The target is the LWR-salt protein, or possibly a single domain of it. Its binding site runs along an exposed strand and takes in the adjoining loops, neighbouring strands and part of a helix.

Target sequence: MNARYVFGVRLRLEPDRSDVSVEPATVETTISIEAPEPGADGWRFFRNTLWHGELSDHEYGCRLAEDWLERSGEIEAVDFRELRADEAYVEALKTEIAADLEAFNAETVTEALSKYLGSSIRVE

Starting minibinder, 93 residues: SRRKRRMAGMTKAEQEADTLRYLRALARELNKLSAKYSGFMKKNGISIATTIEGVRMAIVLQLPDARGMSREFRTTIMKFIRDLMKLLVADFN

The two are predicted to dock like this:
């Protein structure tokens, strides 16, 4: 089973010289990280970093983008896009959430998923 | 920067000539970047257009919408953007 967290990154194209201009001034790209298997170390990443499908740990998002970019520009924004997962991963995730709903402050698996991931699960 | 300190010791005409040398160097490097990625750029409708007027340069990029593009496209476009950003801050000395 496979899954990854996908983030959008908006980069500012900023020439060093004022006598150079660039259009467009920004570009968007994506970065992703492998999602740990449900039940494995770090599998609760979404609980710790997301809220209603948005990053609650902005500095973590910036560090991911900085590692990707080195020093070549300015990061204008980082946003969570989706958890991209196959069906087996989603089933395992629901099972692990159901086993400890209290850890997610939720009464149902659907509530837990919505609270942290919002509607941002893409099954493929 | 070292460049700004050097510029402070120059006349206006010398500053403009130095700027034009920089702009021409940048244009040449942008052409090399386009050549390096030429197949990828042609396949995906990507272009870099430059215009020099007086002592100013405008760079216009055409980039496709990356949504729904393959993983290979997204990897290659990322390398292209990084190479471009490095040129935008290059010193050319």
């Amino acid at each position: 089973m496979n899954a990854r967290y996908v983030f959008g990154v908006r980069l500012r194209l900023e020439p060093d010289r004022s006598d150079v201009s660039v259009e467009p001034a920004t570009v968007e790209t994506t970065i992703s990280i492998e999602a740990p298997e449900p039940g494995a170390d770090g599998w609760r990443f979404f609980r710790n970093t997301l809220w209603h499908g948005e990053l609650s740990d902005h500095e973590y998002g910036c560090r991911l983008a900085e590692d990707w970019l080195e020093r070549s520009g300015e990061i204008e924004a980082v946003d969570f896009r989706e958890l991209r997962a196959d069906e087996a991963y989603v089933e395992a995730l629901k099972t692990e959430i159901a086993a400890d709903l209290e850890a997610f402050n939720a009464e149902t698996v659907t509530e837990a998923l919505s609270k942290y991931l919002g509607s941002s699960i893409r099954v493929e | 920067s070292r460049r700004k300190r050097r510029m402070a010791g120059m006349t206006k005409a010398e500053q403009e000539a130095d700027t034009l040398r920089y702009l021409r160097a940048l244009a040449r490097e942008l052409n090399k970047l386009s050549a390096k990625y030429s197949g990828f750029m042609k396949k995906n409708g990507i272009s870099i257009a430059t215009t020099i007027e007086g002592v100013r340069m405008a760079i216009v990029l055409q980039l496709p919408d990356a949504r729904g593009m393959s993983r290979e496209f997204r990897t290659t476009i990322m390398k292209f953007i990084r190479d471009l950003m490095k040129l935008l801050v290059a010193d050319f000395n």

All structures and binding outcomes here are computed predictions, and none comes from an assay.

In the starting design, M57, I59 and L61 of the binder's second strand pair backbone to backbone with target D19, S21 and E23. The binder's second helix lies against target R17, D19 and V20, while its third helix sets I81, M85 and L88 against a hydrophobic patch formed by target L11, L13, V22 and V27. Each variant is compared with the working design, meaning the best so far, and all mutations are in the binder.

## Position 48

The I48->M mutant should bind the target far less avidly than the working design. I48 sits in the binder's first strand without a lasting target contact, yet the mutant has no reliable bound arrangement. The contacts do not explain this, though a β-branched isoleucine may support the binder's own sheet better than a flexible methionine. I48 stays.

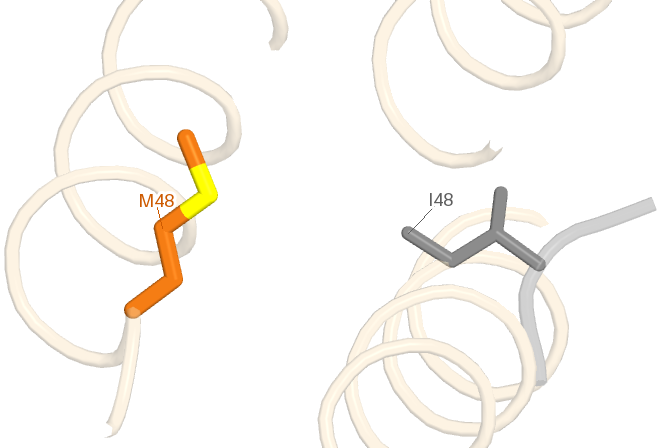
I48->M is overlaid on the earlier pose, with the old side chain gray and the new one orange; target residues, blue in close-ups, are too distant to appear. In every panel, a dashed line is a polar contact in that particular model; the text goes by what most predictions agree on, which may be fewer bonds.

## Positions 56, 74 and 78

Next to the working design, the variant with R56->L, R74->H and M78->L is predicted to bind far worse. In the second strand, R56 grazes target S18 and D19. In the third helix, R74 sits near the like charge of target R84, and M78 rests on target W68. The variant cannot be placed with confidence, and no single mutation can be blamed. None is kept.

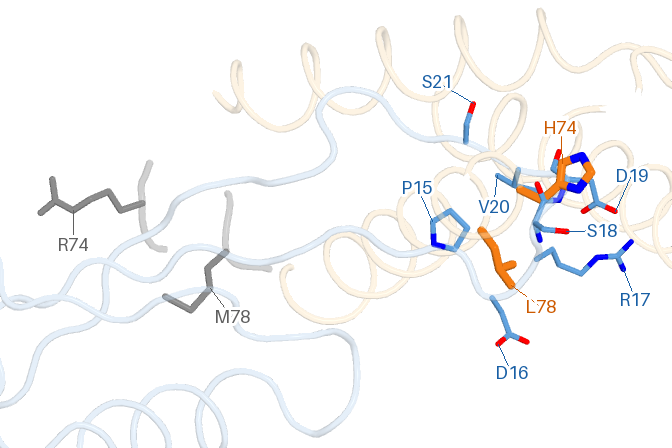
M78->L and R74->H are overlaid on the earlier pose, with target P15 through S21.

## Positions 78 and 82

This variant combines M78->L with R82->F, and its computed binding is much weaker than that of the working design. Both positions are in the third helix, where M78 leans on target W68 and R82 brushes target W68 and S72. Although leucine and phenylalanine could in principle suit a tryptophan, no convincing complex forms. The pair is dropped with its separate effects unresolved.

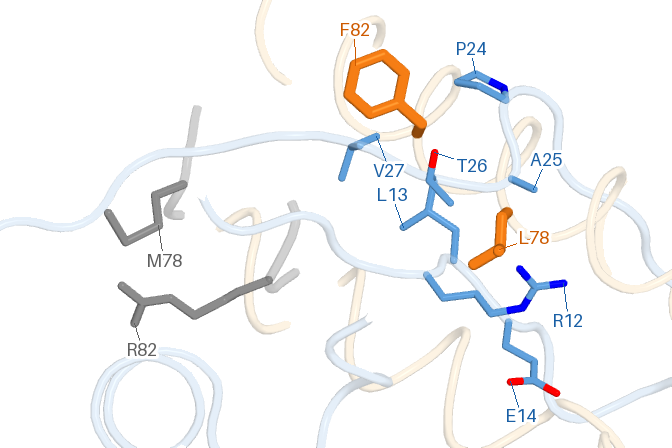
M78->L and R82->F are overlaid on the earlier pose, with target R12 through E14 and P24 through V27.

## Position 82

The R82->L mutant should bind more avidly than the working design. Where arginine only skims target W68 and S72, leucine packs against target R71, although binder M78 loses its contact with target W68. A neutral aliphatic side chain probably suits the hydrocarbon stem of the target arginine while avoiding repulsion from its charged tip. This becomes the working design.

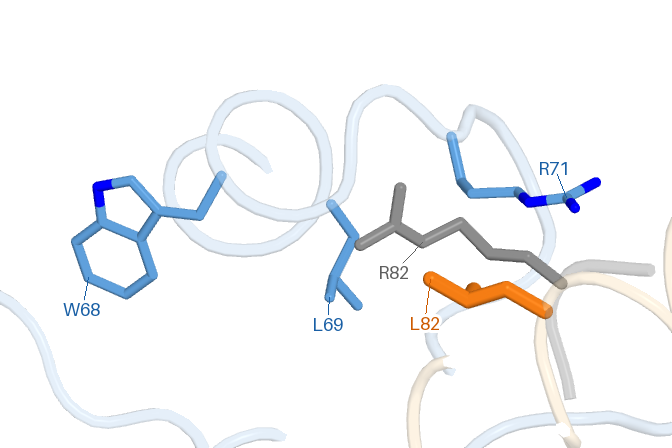
R82->L is shown with target W68, L69 and R71.

## Positions 63 and 66

Compared with the working design, the variant with L63->F and A66->I is expected to bind far worse. Both lie in the loop after the binder's second strand, where L63 contacts target V27 and A66 has no regular partner. The variant finds no dependable position on the target. Extra bulk at either site may distort the loop, and both mutations are discarded.

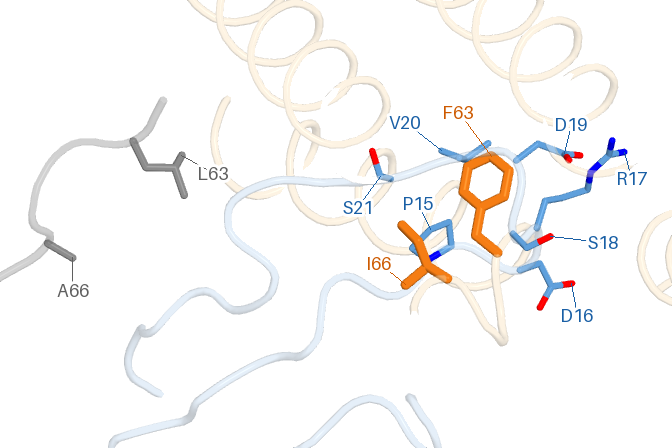
L63->F and A66->I are overlaid on the earlier pose, with target P15 through S21.

## Positions 86 and 88

With K86->E and L88->Y in the third helix, modelled binding is much weaker than that of the working design. K86 hardly reaches target R71, but L88 nestles among target L13, P15 and V22 and shares a backbone hydrogen bond with target D16. No well-defined complex remains. Tyrosine may be too large and polar for that niche, though the charge reversal could also contribute. Neither is retained.

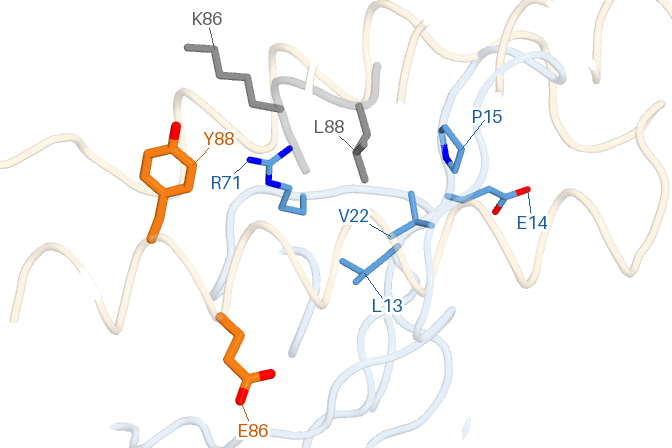
L88->Y and K86->E are overlaid on the earlier pose, with target L13, E14, P15, V22 and R71.

## Position 56

The R56->L mutant should bind far less avidly than the working design, in which R56 now donates a hydrogen bond to the backbone of target S18. Leucine's side chain cannot do this, and the mutant's placement becomes uncertain. The strand seems to need a polar, perhaps positive, residue beside this acidic target loop. R56 stays.

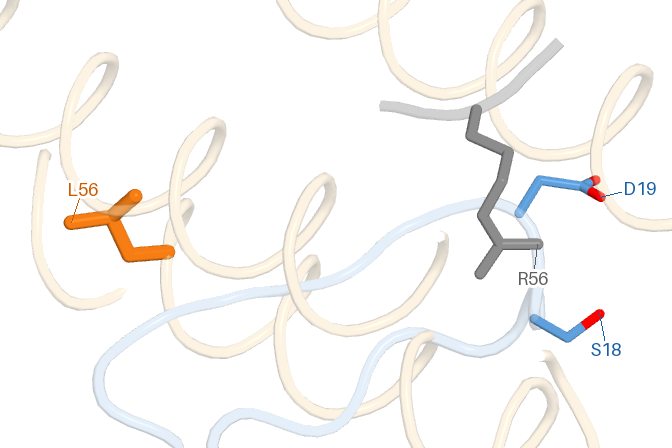
R56->L is overlaid on the earlier pose, with target S18 and D19.

## Positions 23, 24 and 85

Next to the working design, the variant with L23->F, R24->L and M85->R is predicted to bind far worse. In the second helix, L23 lightly touches target D19 and V20, and R24 has no persistent contact. M85, in the third helix, packs against target L11, L13 and E74. Forcing a charge against those leucines is a plausible reason why no credible complex forms, but that mutation is not isolated. All three are dropped.

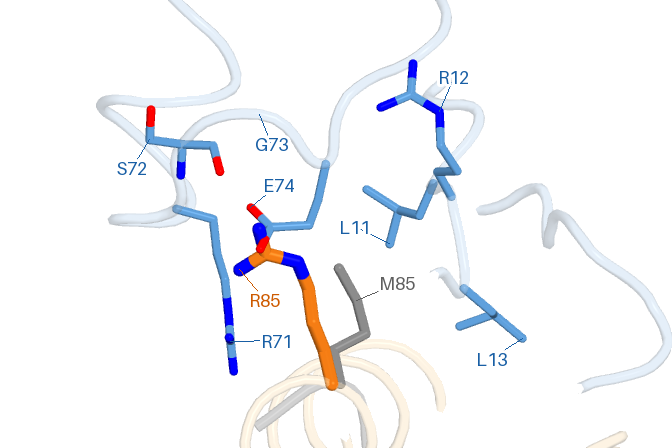
M85->R is overlaid on the earlier pose, with target L11 through L13 and R71 through E74.

## Positions 3, 56 and 63

Here the mutations are R3->M, R56->L and L63->V, and computed binding is much weaker than that of the working design. R3, in the first helix, lies against target R17 despite their like charges, while R56 bonds to target S18 and L63 covers target V27. The variant has no trustworthy placement. R56->L is damaging alone and may mask any relief of repulsion at position 3. The working design is unchanged.

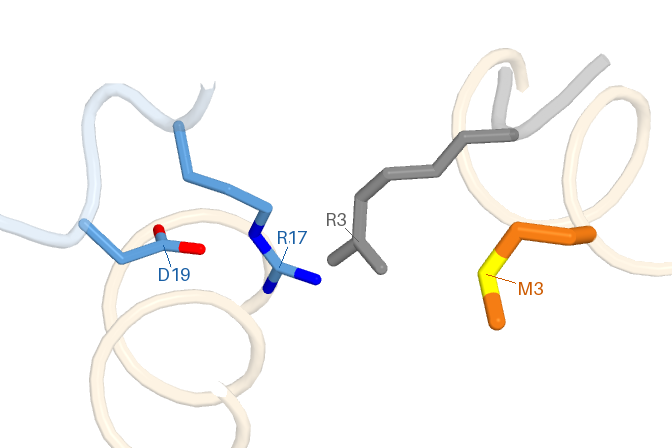
R3->M is overlaid on the earlier pose, with target R17 and D19.

## Positions 71 and 74

The mutant carrying R71->D and R74->H should bind more avidly than the working design. In the third helix, binder R71 presses against the likewise positive target R4, whereas D71 forms a salt bridge with target R84. Binder R74 only grazes target T30, whereas H74 hydrogen bonds to target T29. Charge complementarity and the new polar contact may both help, and the two mutations are carried forward together.

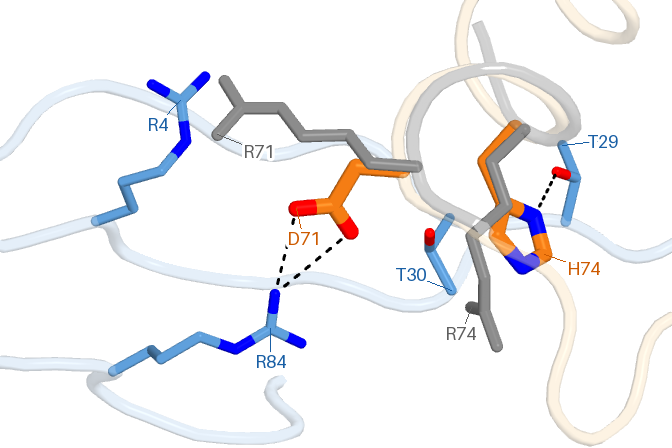
R74->H and R71->D are shown with target R4, T29, T30 and R84.

## Positions 17 and 54

Against the working design, the variant with A17->E and G54->D is expected to bind far worse. Neither A17 in the second helix nor G54 in a loop holds a target contact, so the contacts do not explain why the complex becomes ill-defined. Glycine may permit a turn that positions the binder's second strand. Both mutations are set aside.

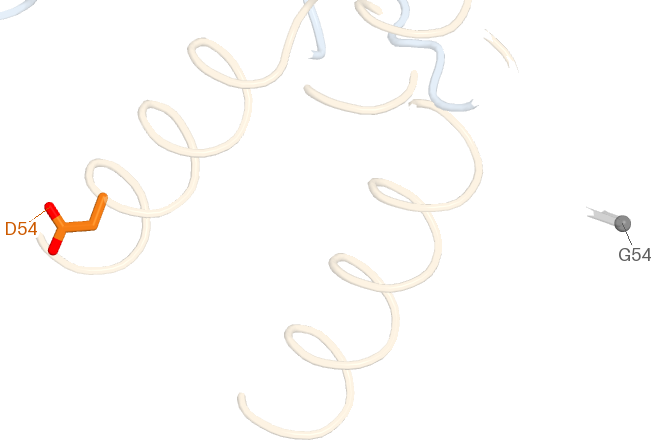
G54->D is overlaid on the earlier pose, with no target residue near enough to draw.

## Positions 85 and 86

For the variant with M85->E and K86->I, predicted binding is much weaker than that of the working design. M85 sits against target L11, L13 and E74, while K86 makes only glancing contact with target R71. No reliable complex emerges. Glutamate at 85 would face two leucines and another acid, which is probably unfavorable, although the isoleucine may share the blame. Neither is kept.

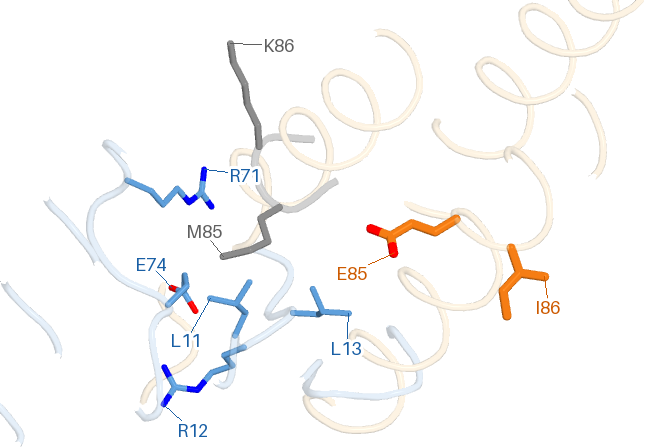
M85->E and K86->I are overlaid on the earlier pose, with target L11, R12, L13, R71 and E74.

## Position 78

The M78->L mutant should bind far less avidly than the working design, where M78 now fits among target L11, T29 and L69. With leucine, the binder no longer docks convincingly. Both residues are hydrophobic, so shape is the likely cause: with these neighbours, the shorter, branched leucine may fill the space poorly. M78 stays.

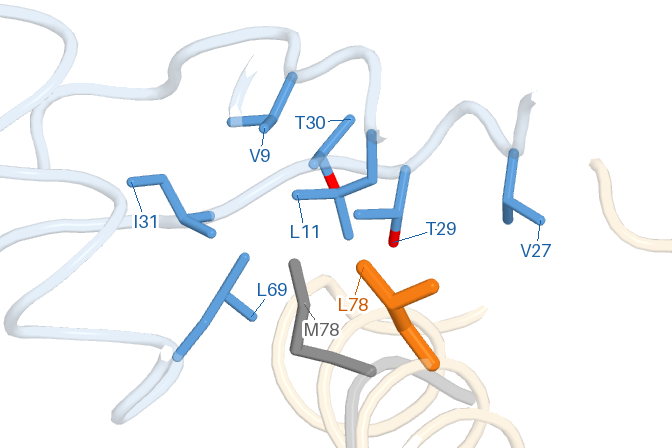
M78->L is shown with target residues including L11, T29, I31 and L69.

## Positions 58 and 59

Next to the working design, the variant with A58->S and I59->K is modelled as binding far worse. In the second strand, A58 just reaches target S21, while I59 contacts target V20 and V22 and pairs with the backbone of target S21 and E23. The variant has no clear binding mode. Lysine probably suits the two valines poorly, though the serine's effect is not separated. Both are dropped.

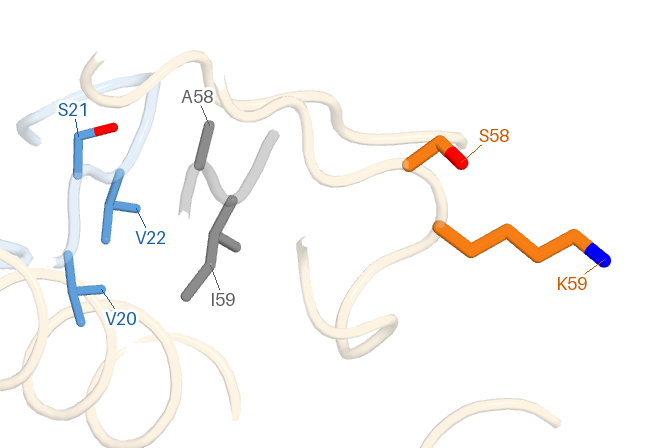
I59->K and A58->S are overlaid on the earlier pose, with target V20, S21 and V22.

## Position 57

This variant carries M57->L, and its predicted binding is about on par with that of the working design. Leucine preserves the backbone hydrogen bonds to target D19 and S21, but neither it nor binder I59 retains packing against target V20. Strand pairing seems to matter more here than that side-chain contact. With no clear gain, M57 stays.

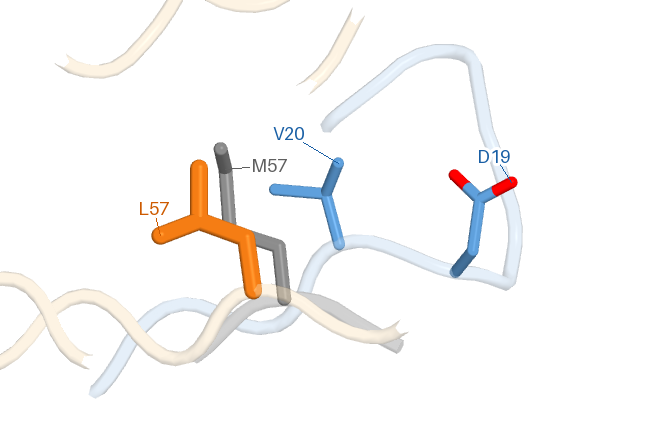
M57->L is shown with target D19 and V20.

## Positions 56, 77 and 78

The mutant with R56->K, I77->F and M78->L should bind more avidly than the working design. K56 keeps the positive charge and the faint contact with target D19. In the third helix, I77 scarcely meets target T29, whereas F77 covers target V27 and T29. L78 keeps target L69 and trades target L11 and T29 for I31. Elsewhere, binder L63 and H74 gain packing against target P24 and T29 respectively, and binder M57 loses target V20.

Since M78->L alone is strongly unfavorable, its effect depends on its companions. The larger phenylalanine may fill space that leucine leaves open, though no variant isolates its contribution. All three mutations enter the working design.

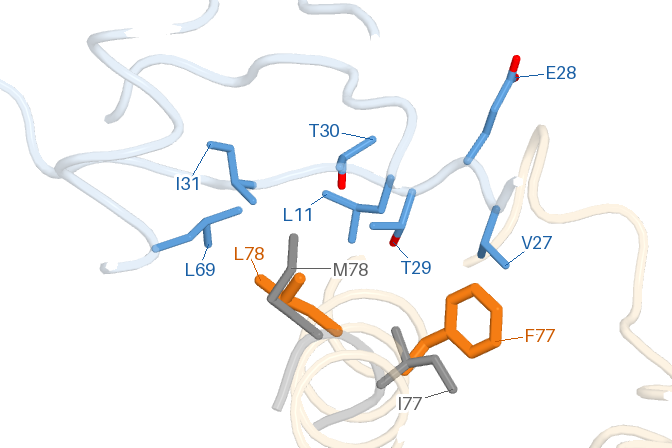
M78->L and I77->F are shown with target L11, V27 through I31, and L69.

## Positions 71, 82 and 89

Compared with the working design, the variant with D71->G, L82->E and V89->L is predicted to bind worse. Glycine gives up the salt bridges that binder D71 now makes with target R4 and R84. E82 still lies against target R71 but lacks the backbone hydrogen bond of L82, and L89 contacts target D16 as valine does. Binder L61 gains contact with target V22 and binder H74 bonds to the backbone of target T30, while binder L78 loses target I31. The lost polar contacts plausibly outweigh the gains, and the set is not kept.

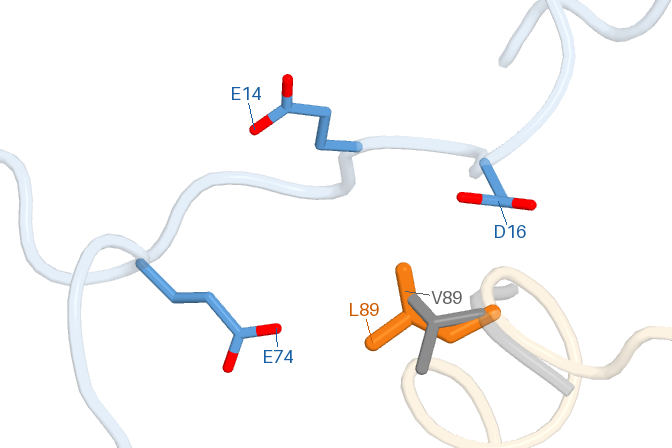
V89->L is shown with target E14, D16 and E74.

## The design and its interface

The best design overall carries R56->K, R71->D, R74->H, I77->F, M78->L and R82->L. It is predicted to bind far better than the start, with a confidently modelled interface.

Its sequence: SRRKRRMAGMTKAEQEADTLRYLRALARELNKLSAKYSGFMKKNGISIATTIEGVKMAIVLQLPDARGMSDEFHTTFLKFILDLMKLLVADFN

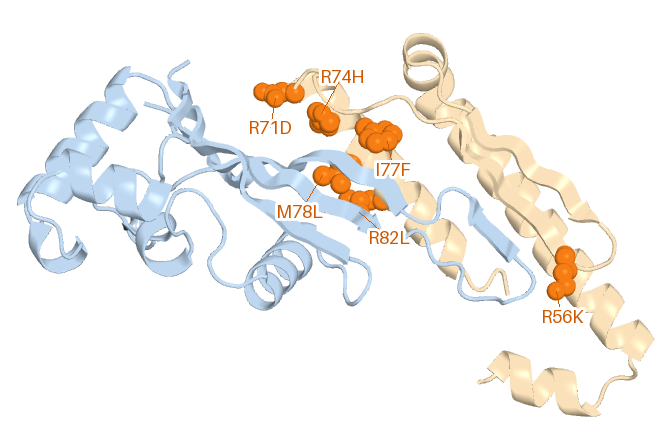
The whole final complex shows the target in pale blue and the binder in pale orange, with side chains that differ from the start as orange spheres.

The predictions favor a binder that pairs a strand with target D19, S21 and E23 through hydrophobic residues at 57, 59 and 61, with methionine or leucine acceptable at 57. Beside it, they favor a hydrophobic helix face: F77 and I81 over target V27, L78 on target I31 and L69, M85 on target L11 and L13, and L88 among target L13, P15 and V22. Around that core, the preferred binder has an acid at 71 facing target R4 and R84, histidine at 74 bonding to target T29, leucine at 82 along target R71, and lysine or arginine at 56.

The predictions argue against leucine at binder position 56, methionine at 48, and leucine at 78 without its accompanying mutations. Less certainly, because the mutations come in groups, they also disfavor charges at 59 and 85, aromatic bulk at 63 and 88, and loss of the glycine at 54 or the acid at 71.